The starting design is a 78-residue minibinder that lays its first and third helices against HypC, a bacterial hydrogenase assembly protein.

Target sequence: MCLAVPARVIEKDGDRAVADAMGNRWNIRITLTPDIEVGDVVLIHAGYAIAKVDEEEAKKTWELFEEIAHFEAERLKAEQQGGDDA

Starting binder: SNDDLDEVVEVLIIEIDFVDRIADRLGPKVPDSVRRKVERLARLGEEAEENPSPELIKEIFKILVEVIKELRDIIRNQ

Predicted complex (target, then binder):
Amino acid sequence: MCLAVPARVIEKDGDRAVADAMGNRWNIRITLTPDIEVGDVVLIHAGYAIAKVDEEEAKKTWELFEEIAHFEAERLKAEQQGGDDA
Amino acid sequence: SNDDLDEVVEVLIIEIDFVDRIADRLGPKVPDSVRRKVERLARLGEEAEENPSPELIKEIFKILVEVIKELRDIIRNQ
């Protein structure tokens, strides 16, 4: 589950931008955050920069989503192994 | 522009449903303040489906992060 992917803006052109997330380039929309500039850190959600954050906040938010998704994946796995018989 | 935002809203609705299901499963362990935030997310999600806007989408995302953090903390303490 990639609710919020941290990335750094490397290009900006109108309402579109290119951001670098872990060495991969993403074409994103900046309609929600038109004030971002090259060098800013953003959270990518559904192909959009949804928030401008600092690096620490970006990592914490990404880890939060990863952790909750992990909890749910483990629960679903356990239900499929045991709960499906019910 | 509304077409572009429809896709963001669709994803947010899925995420609202996700946190609602977690809150329901946790039951009485979920504080009333968190329950109210989940209810607010549902109302804002319905509003966004009819009339999306950058401001509304960003508000939903902010509340969603808050709820997820509180639910994560509850799950950790089980």

Helix 1 runs from HypC's Tyr48 toward its Glu72 and Arg75. On helix 3, binder Phe61 sits among the target's Ala4, Leu43, Ile50 and Phe65. All structures and binding effects described here are computed, not measured.

## Variant 1

Swapping binder Val8 to Ile and Glu15 to Asp is predicted to be beneficial, and this becomes the current lead. Ile8 reaches beyond target Tyr48 to Ala46 and Ile50. Asp15 trades contact with target Leu3 for Met1 and hydrogen bonds to HypC's His45 and Cys2 backbone. Either swap could explain the gain.

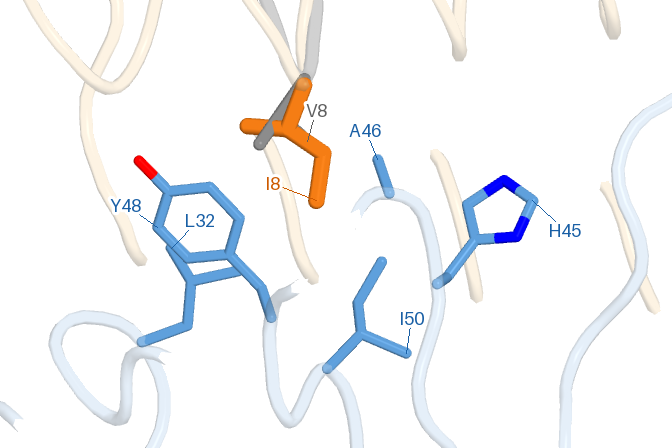
Val8 to Ile near target Ala46, Tyr48 and Ile50, with the old side chain gray, the new orange and target residues blue. These views use one predicted model apiece and draw its polar contacts as dashes; the description keeps to bonds found in a majority of the models.

## Variant 2

With Asp15 to Thr, Val19 to Phe and Ile22 to Arg, predicted binding is far weaker. No reliable pose emerges, so losing Asp15's hydrogen bonds is only a possible cause.

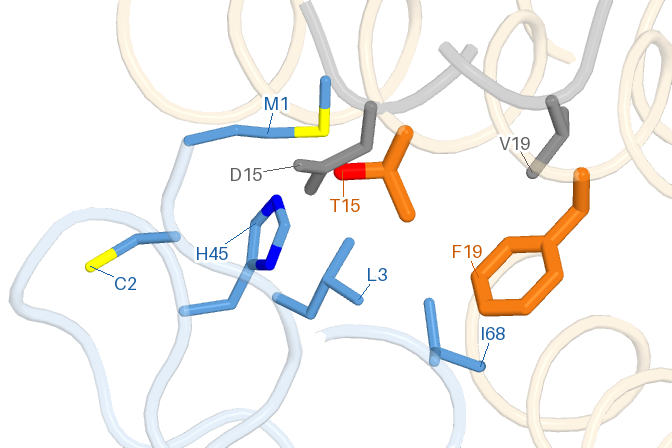
Asp15 to Thr and Val19 to Phe near target Met1, Cys2 and His45.

## Variant 3

Ile8 to Val with Arg72 to Phe is predicted to be strongly deleterious. Val8 no longer reaches target Ala46 or Ile50, and Phe72 gains nonpolar contacts but gives up the salt bridge to target Glu67. Both losses may matter.

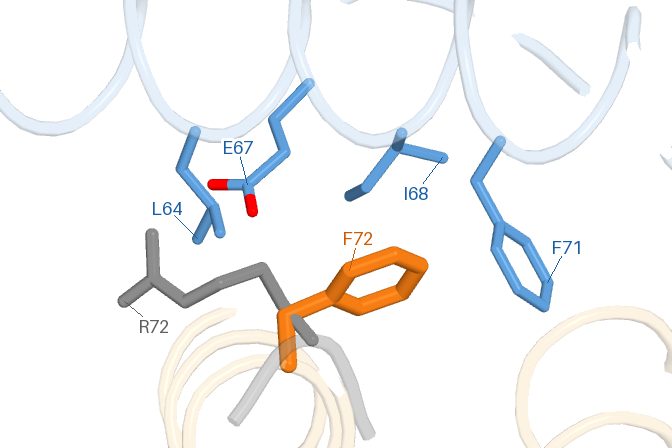
Arg72 to Phe beside target Leu64, Glu67 and Phe71.

## Variant 4

Changing Arg25 to Lys, Arg72 to His and Ile75 to Val greatly weakens predicted binding. Lys25 still pairs with target Glu72, and Val75 still meets target Phe71. His72 replaces the salt bridge to target Glu67 with a hydrogen bond, one possible cost.

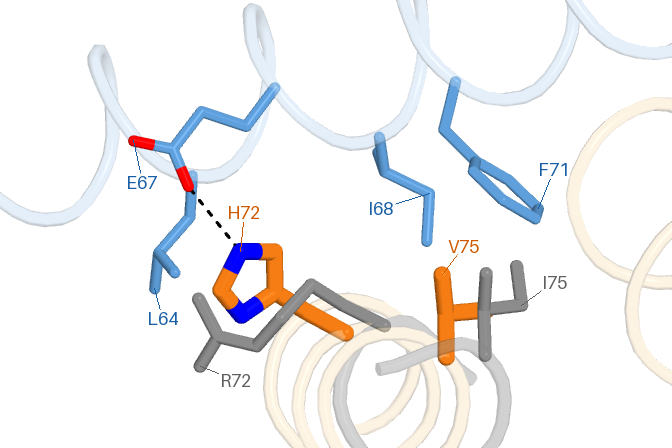
Arg72 to His and Ile75 to Val near target Glu67 and Phe71.

## Variant 5

This variant, with Asn2 to Ala, Ile8 to Leu, Ile68 to Val and Ile75 to Lys, is predicted to bind more weakly. Leu8 exchanges target Ala46 and Ile50 for His45, and Val68 loses target Met1, suggesting that branching and reach matter.

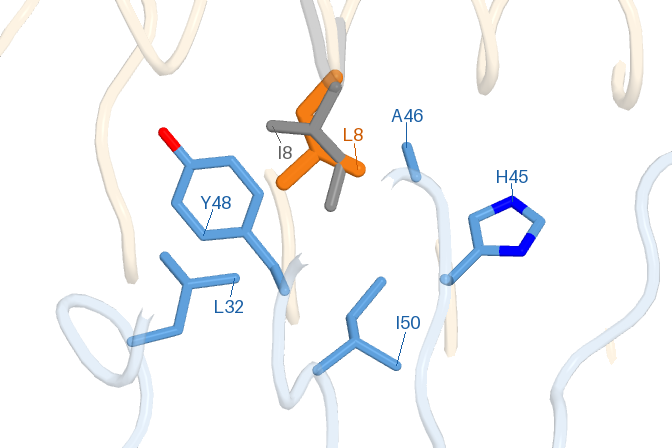
Ile8 to Leu among target His45, Tyr48 and Ile50.

## Variant 6

Asp4 to Glu, Glu7 to Pro and Ile68 to Met together give tighter predicted binding and are carried forward. The longer Glu4 hydrogen bonds to target Thr31, though the salt bridge to target Arg29 is absent in this model. Pro7 grazes the target and Met68 keeps its predecessor's partners; no swap earns sole credit.

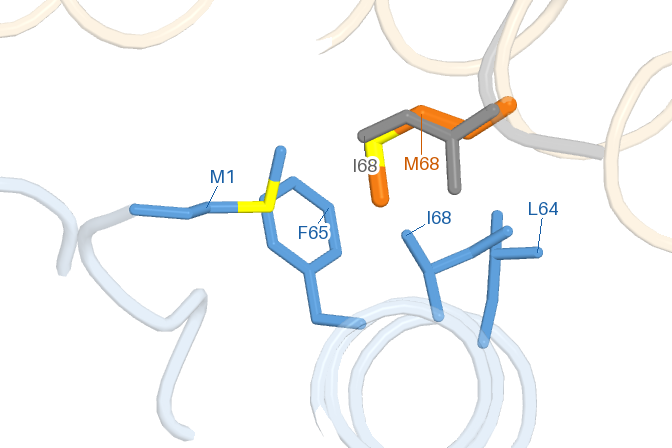
Binder Ile68 to Met against target Met1, Leu64, Phe65 and Ile68.

## Variant 7

Asp24 to Asn with Glu66 to Arg is predicted to be neutral, so the current lead stays. Neither position makes lasting contact with HypC, before or after.

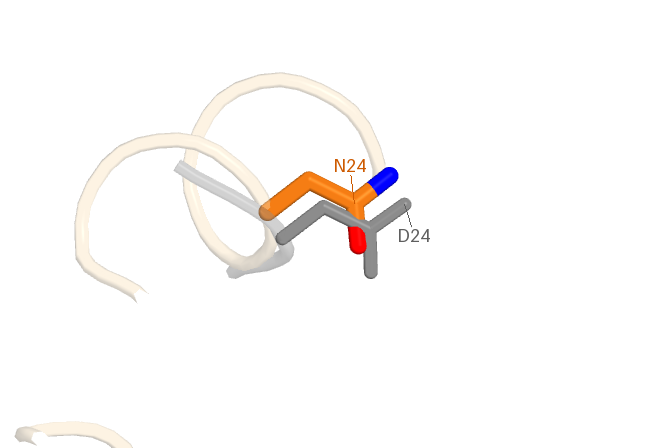
Asp24 to Asn, with no target residue near enough to draw.

## Variant 8

Predicted binding falls sharply with Lys58 to His, Phe61 to Trp, Arg72 to Tyr and Arg76 to Glu. The binder cannot be placed reliably. One plausible problem is that Glu76 would repel target Glu67, which Arg76 attracts.

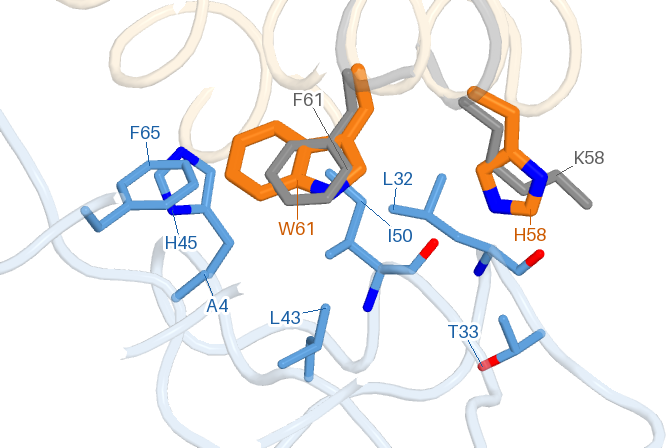
Phe61 to Trp and Lys58 to His, overlaid on the lead's pose, near target Leu32, Ile50 and Phe65.

## Variant 9

Leu5 to Ala plus Leu71 to Arg is predicted to bind far more weakly. Ala5 loses target Thr31. Arg71 pairs with target Glu72 but also approaches HypC's positive Arg75, and the binder shifts. The new salt bridge apparently cannot offset the disruption.

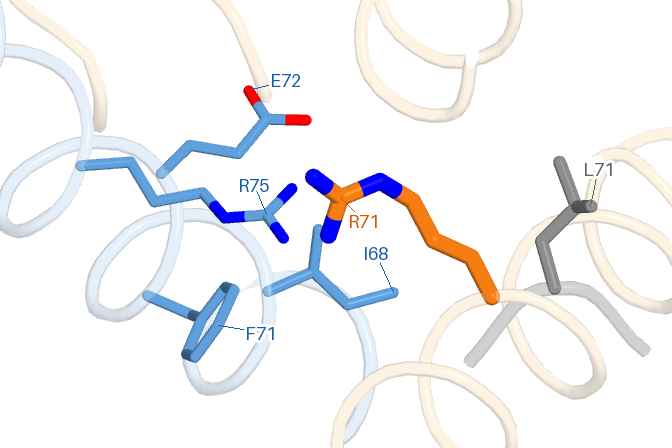
Leu71 to Arg near target Glu72 and Arg75.

## Variant 10

Leu5 to Phe, Phe18 to Met, Arg25 to His and Asn77 to Ala are jointly predicted to be beneficial, giving a new lead. Position 5 moves from target Thr31 to Leu32, Met18 keeps the same partners, and Ala77 stays off the interface. His25 lies against target Phe71 and Arg75, while binder Arg21 takes over the salt bridge to target Glu72. Better packing may outweigh Asp15's lost hydrogen bond to target Cys2.

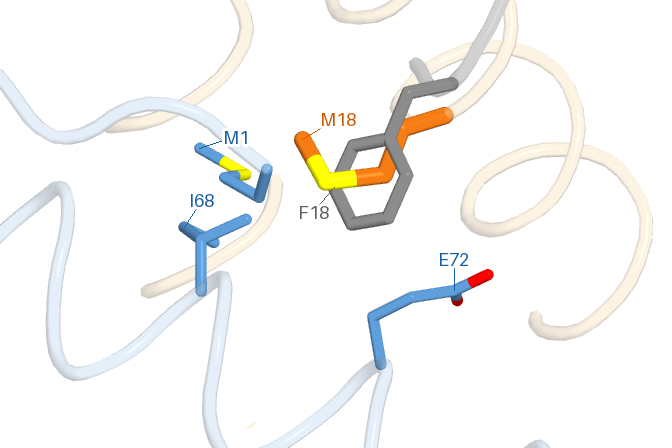
Phe18 to Met beside target Met1, Ile68 and Glu72.

## Variant 11

Combining Glu4 to Leu, Asp15 to Gln, Ile57 to Val and Arg76 to Val is predicted to be highly deleterious. There is no dependable pose, but Leu4 and Val76 cannot reproduce the current lead's salt bridges to target Arg29 and Glu67.

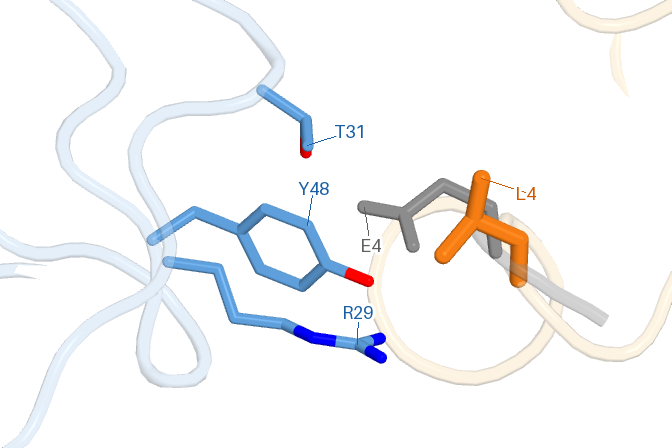
Glu4 to Leu, overlaid on the lead's pose, near target Arg29, Thr31 and Tyr48.

## Variant 12

After Leu12 to Tyr and Ile75 to Phe, modelled binding is much weaker. Tyr12 reaches target Cys2 and Phe75 adds target Glu67 and Ile68, but the binder moves and Glu4 loses its hold on target Thr31. The larger rings may force this displacement.

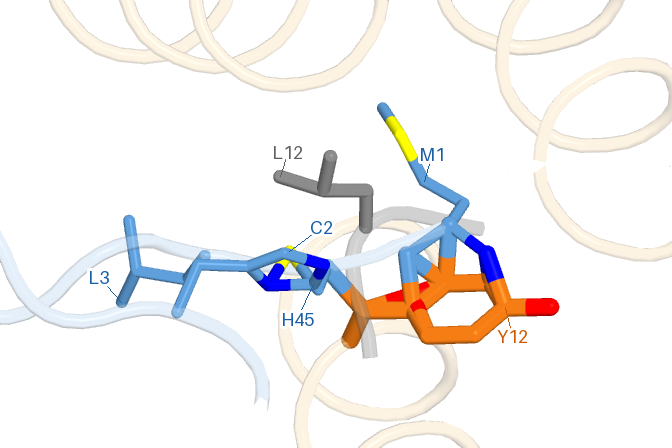
Leu12 to Tyr near target Cys2 and His45.

## Variant 13

Phe5 to Tyr, Ile8 to Val, Pro54 to Leu and Met68 to Phe bring a large predicted loss. Tyr5 leaves target Leu32, Val8 retains only target Tyr48, and Phe68 misses target Met1. Thinner nonpolar packing is a likely cause.

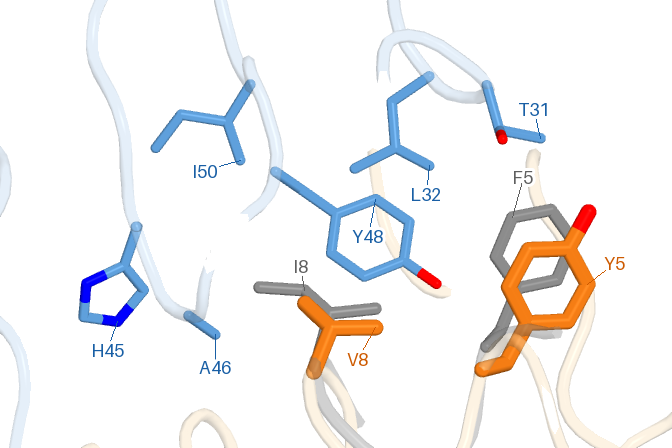
Ile8 to Val and Phe5 to Tyr near target Leu32 and Tyr48.

## Variant 14

With Ile8 to Glu and Phe61 to Trp, the design is expected to bind much more weakly. Glu8 hydrogen bonds to target His45 but loses target Ile50, and Trp61 trades target Leu43 for Ala4. Putting a charge in this largely nonpolar patch is probably costly.

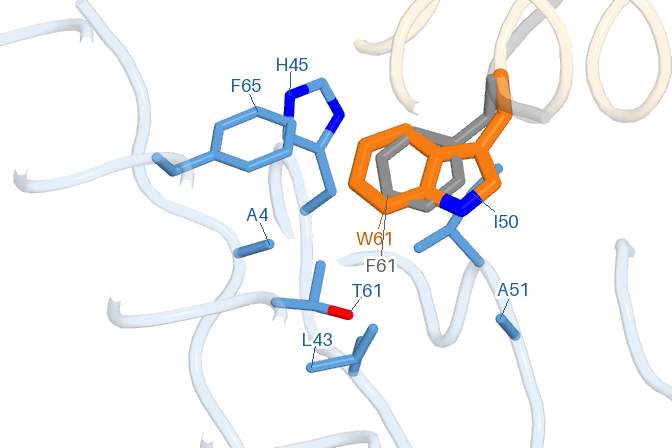
Phe61 to Trp among target Ala4, Leu43, Ile50 and Phe65.

## Variant 15

Leu12 to Gln, Met68 to Ser and Arg72 to Lys are predicted to be strongly deleterious together. Lys72 keeps its partners, but the small, polar Ser68 touches only target Leu64, and the binder repositions. Losing methionine's broad contact may unseat helix 3.

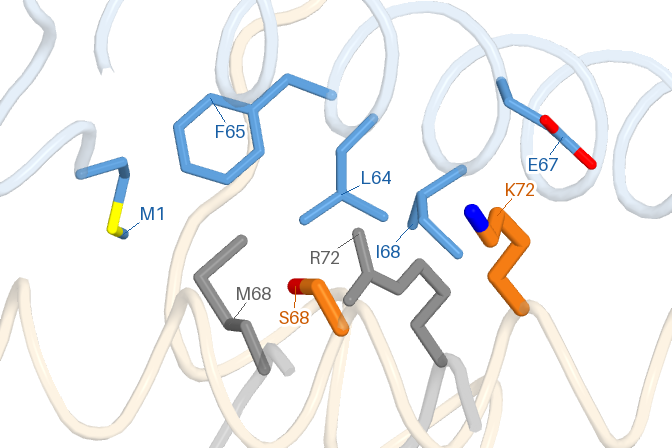
Met68 to Ser and Arg72 to Lys near target Leu64, Phe65 and Glu67.

## Variant 16

Swapping Leu71 to Phe, Ile75 to Phe and Arg76 to Asn weakens predicted binding. Binder Phe71 remains peripheral, and Phe75 adds target Ile68. Asn76 drops the salt bridge to target Glu67, but binder Arg72 picks it up, so the cause is unclear.

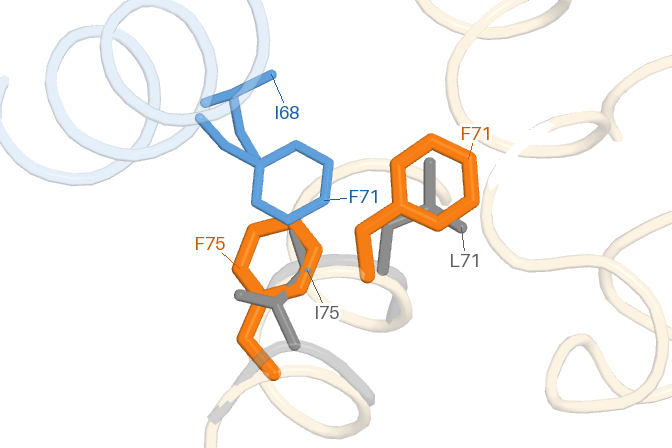
Ile75 to Phe and Leu71 to Phe beside target Ile68 and Phe71.

## Variant 17

Leu12 to Tyr, Arg21 to Asp, His25 to Asp and Ile57 to Phe make predicted binding far weaker. Asp21 pairs with target Arg75 but sits near HypC's negative Glu72, and Asp25 loses target Phe71. Repulsion and lost packing may both contribute.

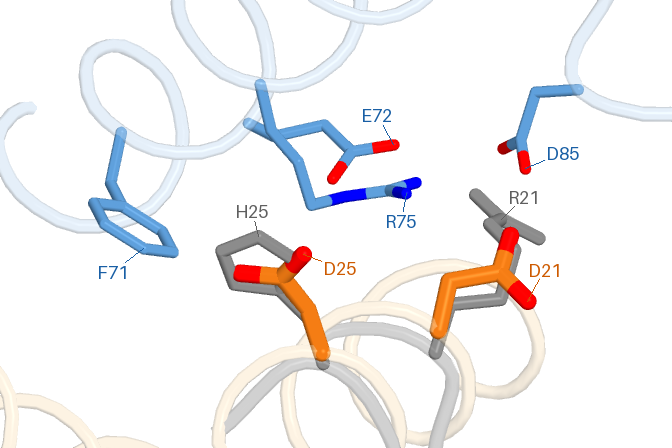
Arg21 to Asp and His25 to Asp near target Phe71, Glu72 and Arg75.

## Variant 18

The pair Val11 to Leu and Leu71 to Lys is predicted to be very deleterious. Leu11 loses target Cys2, Lys71 hardly meets HypC, and binder Met18 and Met68 both release target Met1. The fit around HypC's N-terminus seems disturbed.

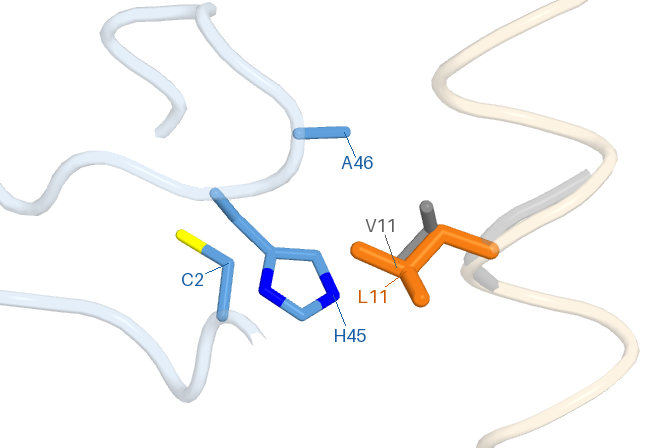
Val11 to Leu beside target Cys2, His45 and Ala46.

## Variant 19

With Phe61 to Tyr, Ile75 to Met and Arg76 to Asn, the design is predicted to bind far more weakly. Met75 keeps target Phe71, but Tyr61 loses target Leu43 and His45, and Asn76 forfeits the salt bridge to target Glu67. The added hydroxyl may suit this nonpolar pocket poorly.

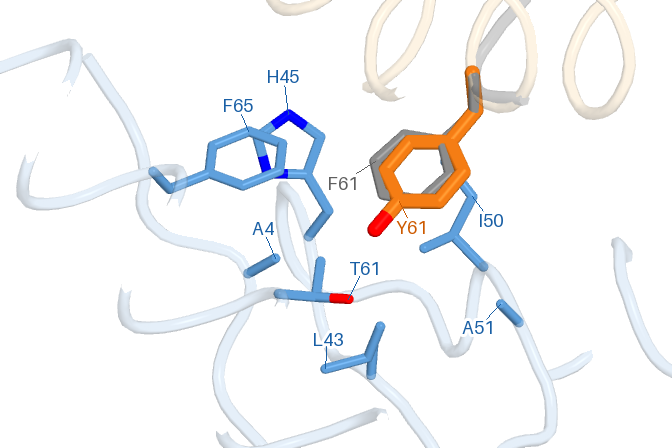
Phe61 to Tyr among target Leu43, His45, Ile50 and Phe65.

## What HypC wants from a binder

The best design is variant 10, which also carries the swaps of variants 1 and 6. It is predicted to bind far more tightly than the start, with a confidently modelled interface.

Final binder: SNDEFDPIVEVLIIDIDMVDRIADHLGPKVPDSVRRKVERLARLGEEAEENPSPELIKEIFKILVEVMKELRDIIRAQ

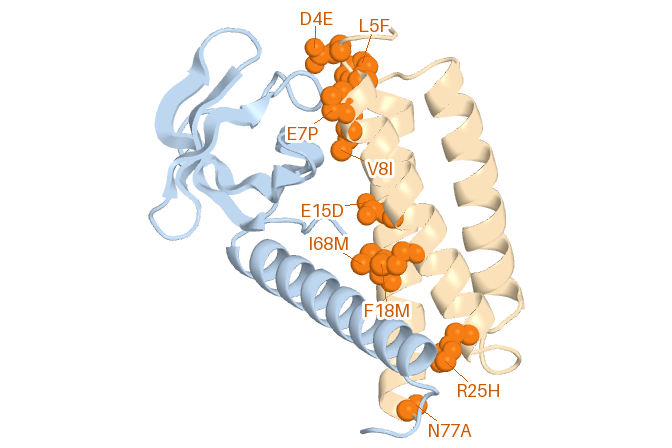
The final complex, with HypC pale blue, the binder pale orange and side chains changed from the start as orange spheres.

Because swaps always come in groups, preferences at single positions are inferences. In and just before helix 1, the predictions favor Ile8 against target Ala46, Tyr48 and Ile50, with compact Val11 nearby. They favor acidic hydrogen bonders too: Glu4 for target Arg29 and Thr31, and Asp15 for target His45. Binder Phe5, Met18 and His25 extend the packing, and Arg21 complements target Glu72.

On helix 3, they favor nonpolar Phe61 and Met68 around target Phe65, Ile75 on target Phe71, and arginines at 72 and 76 near target Glu67.

Predicted losses accompany a smaller or charged residue at binder position 8, Trp or Tyr at 61, Tyr at 12, a small residue at 68, a positive charge at 71, and removal of Arg72 or Arg76. A new contact seems to be worth little if making it displaces the rest of the interface.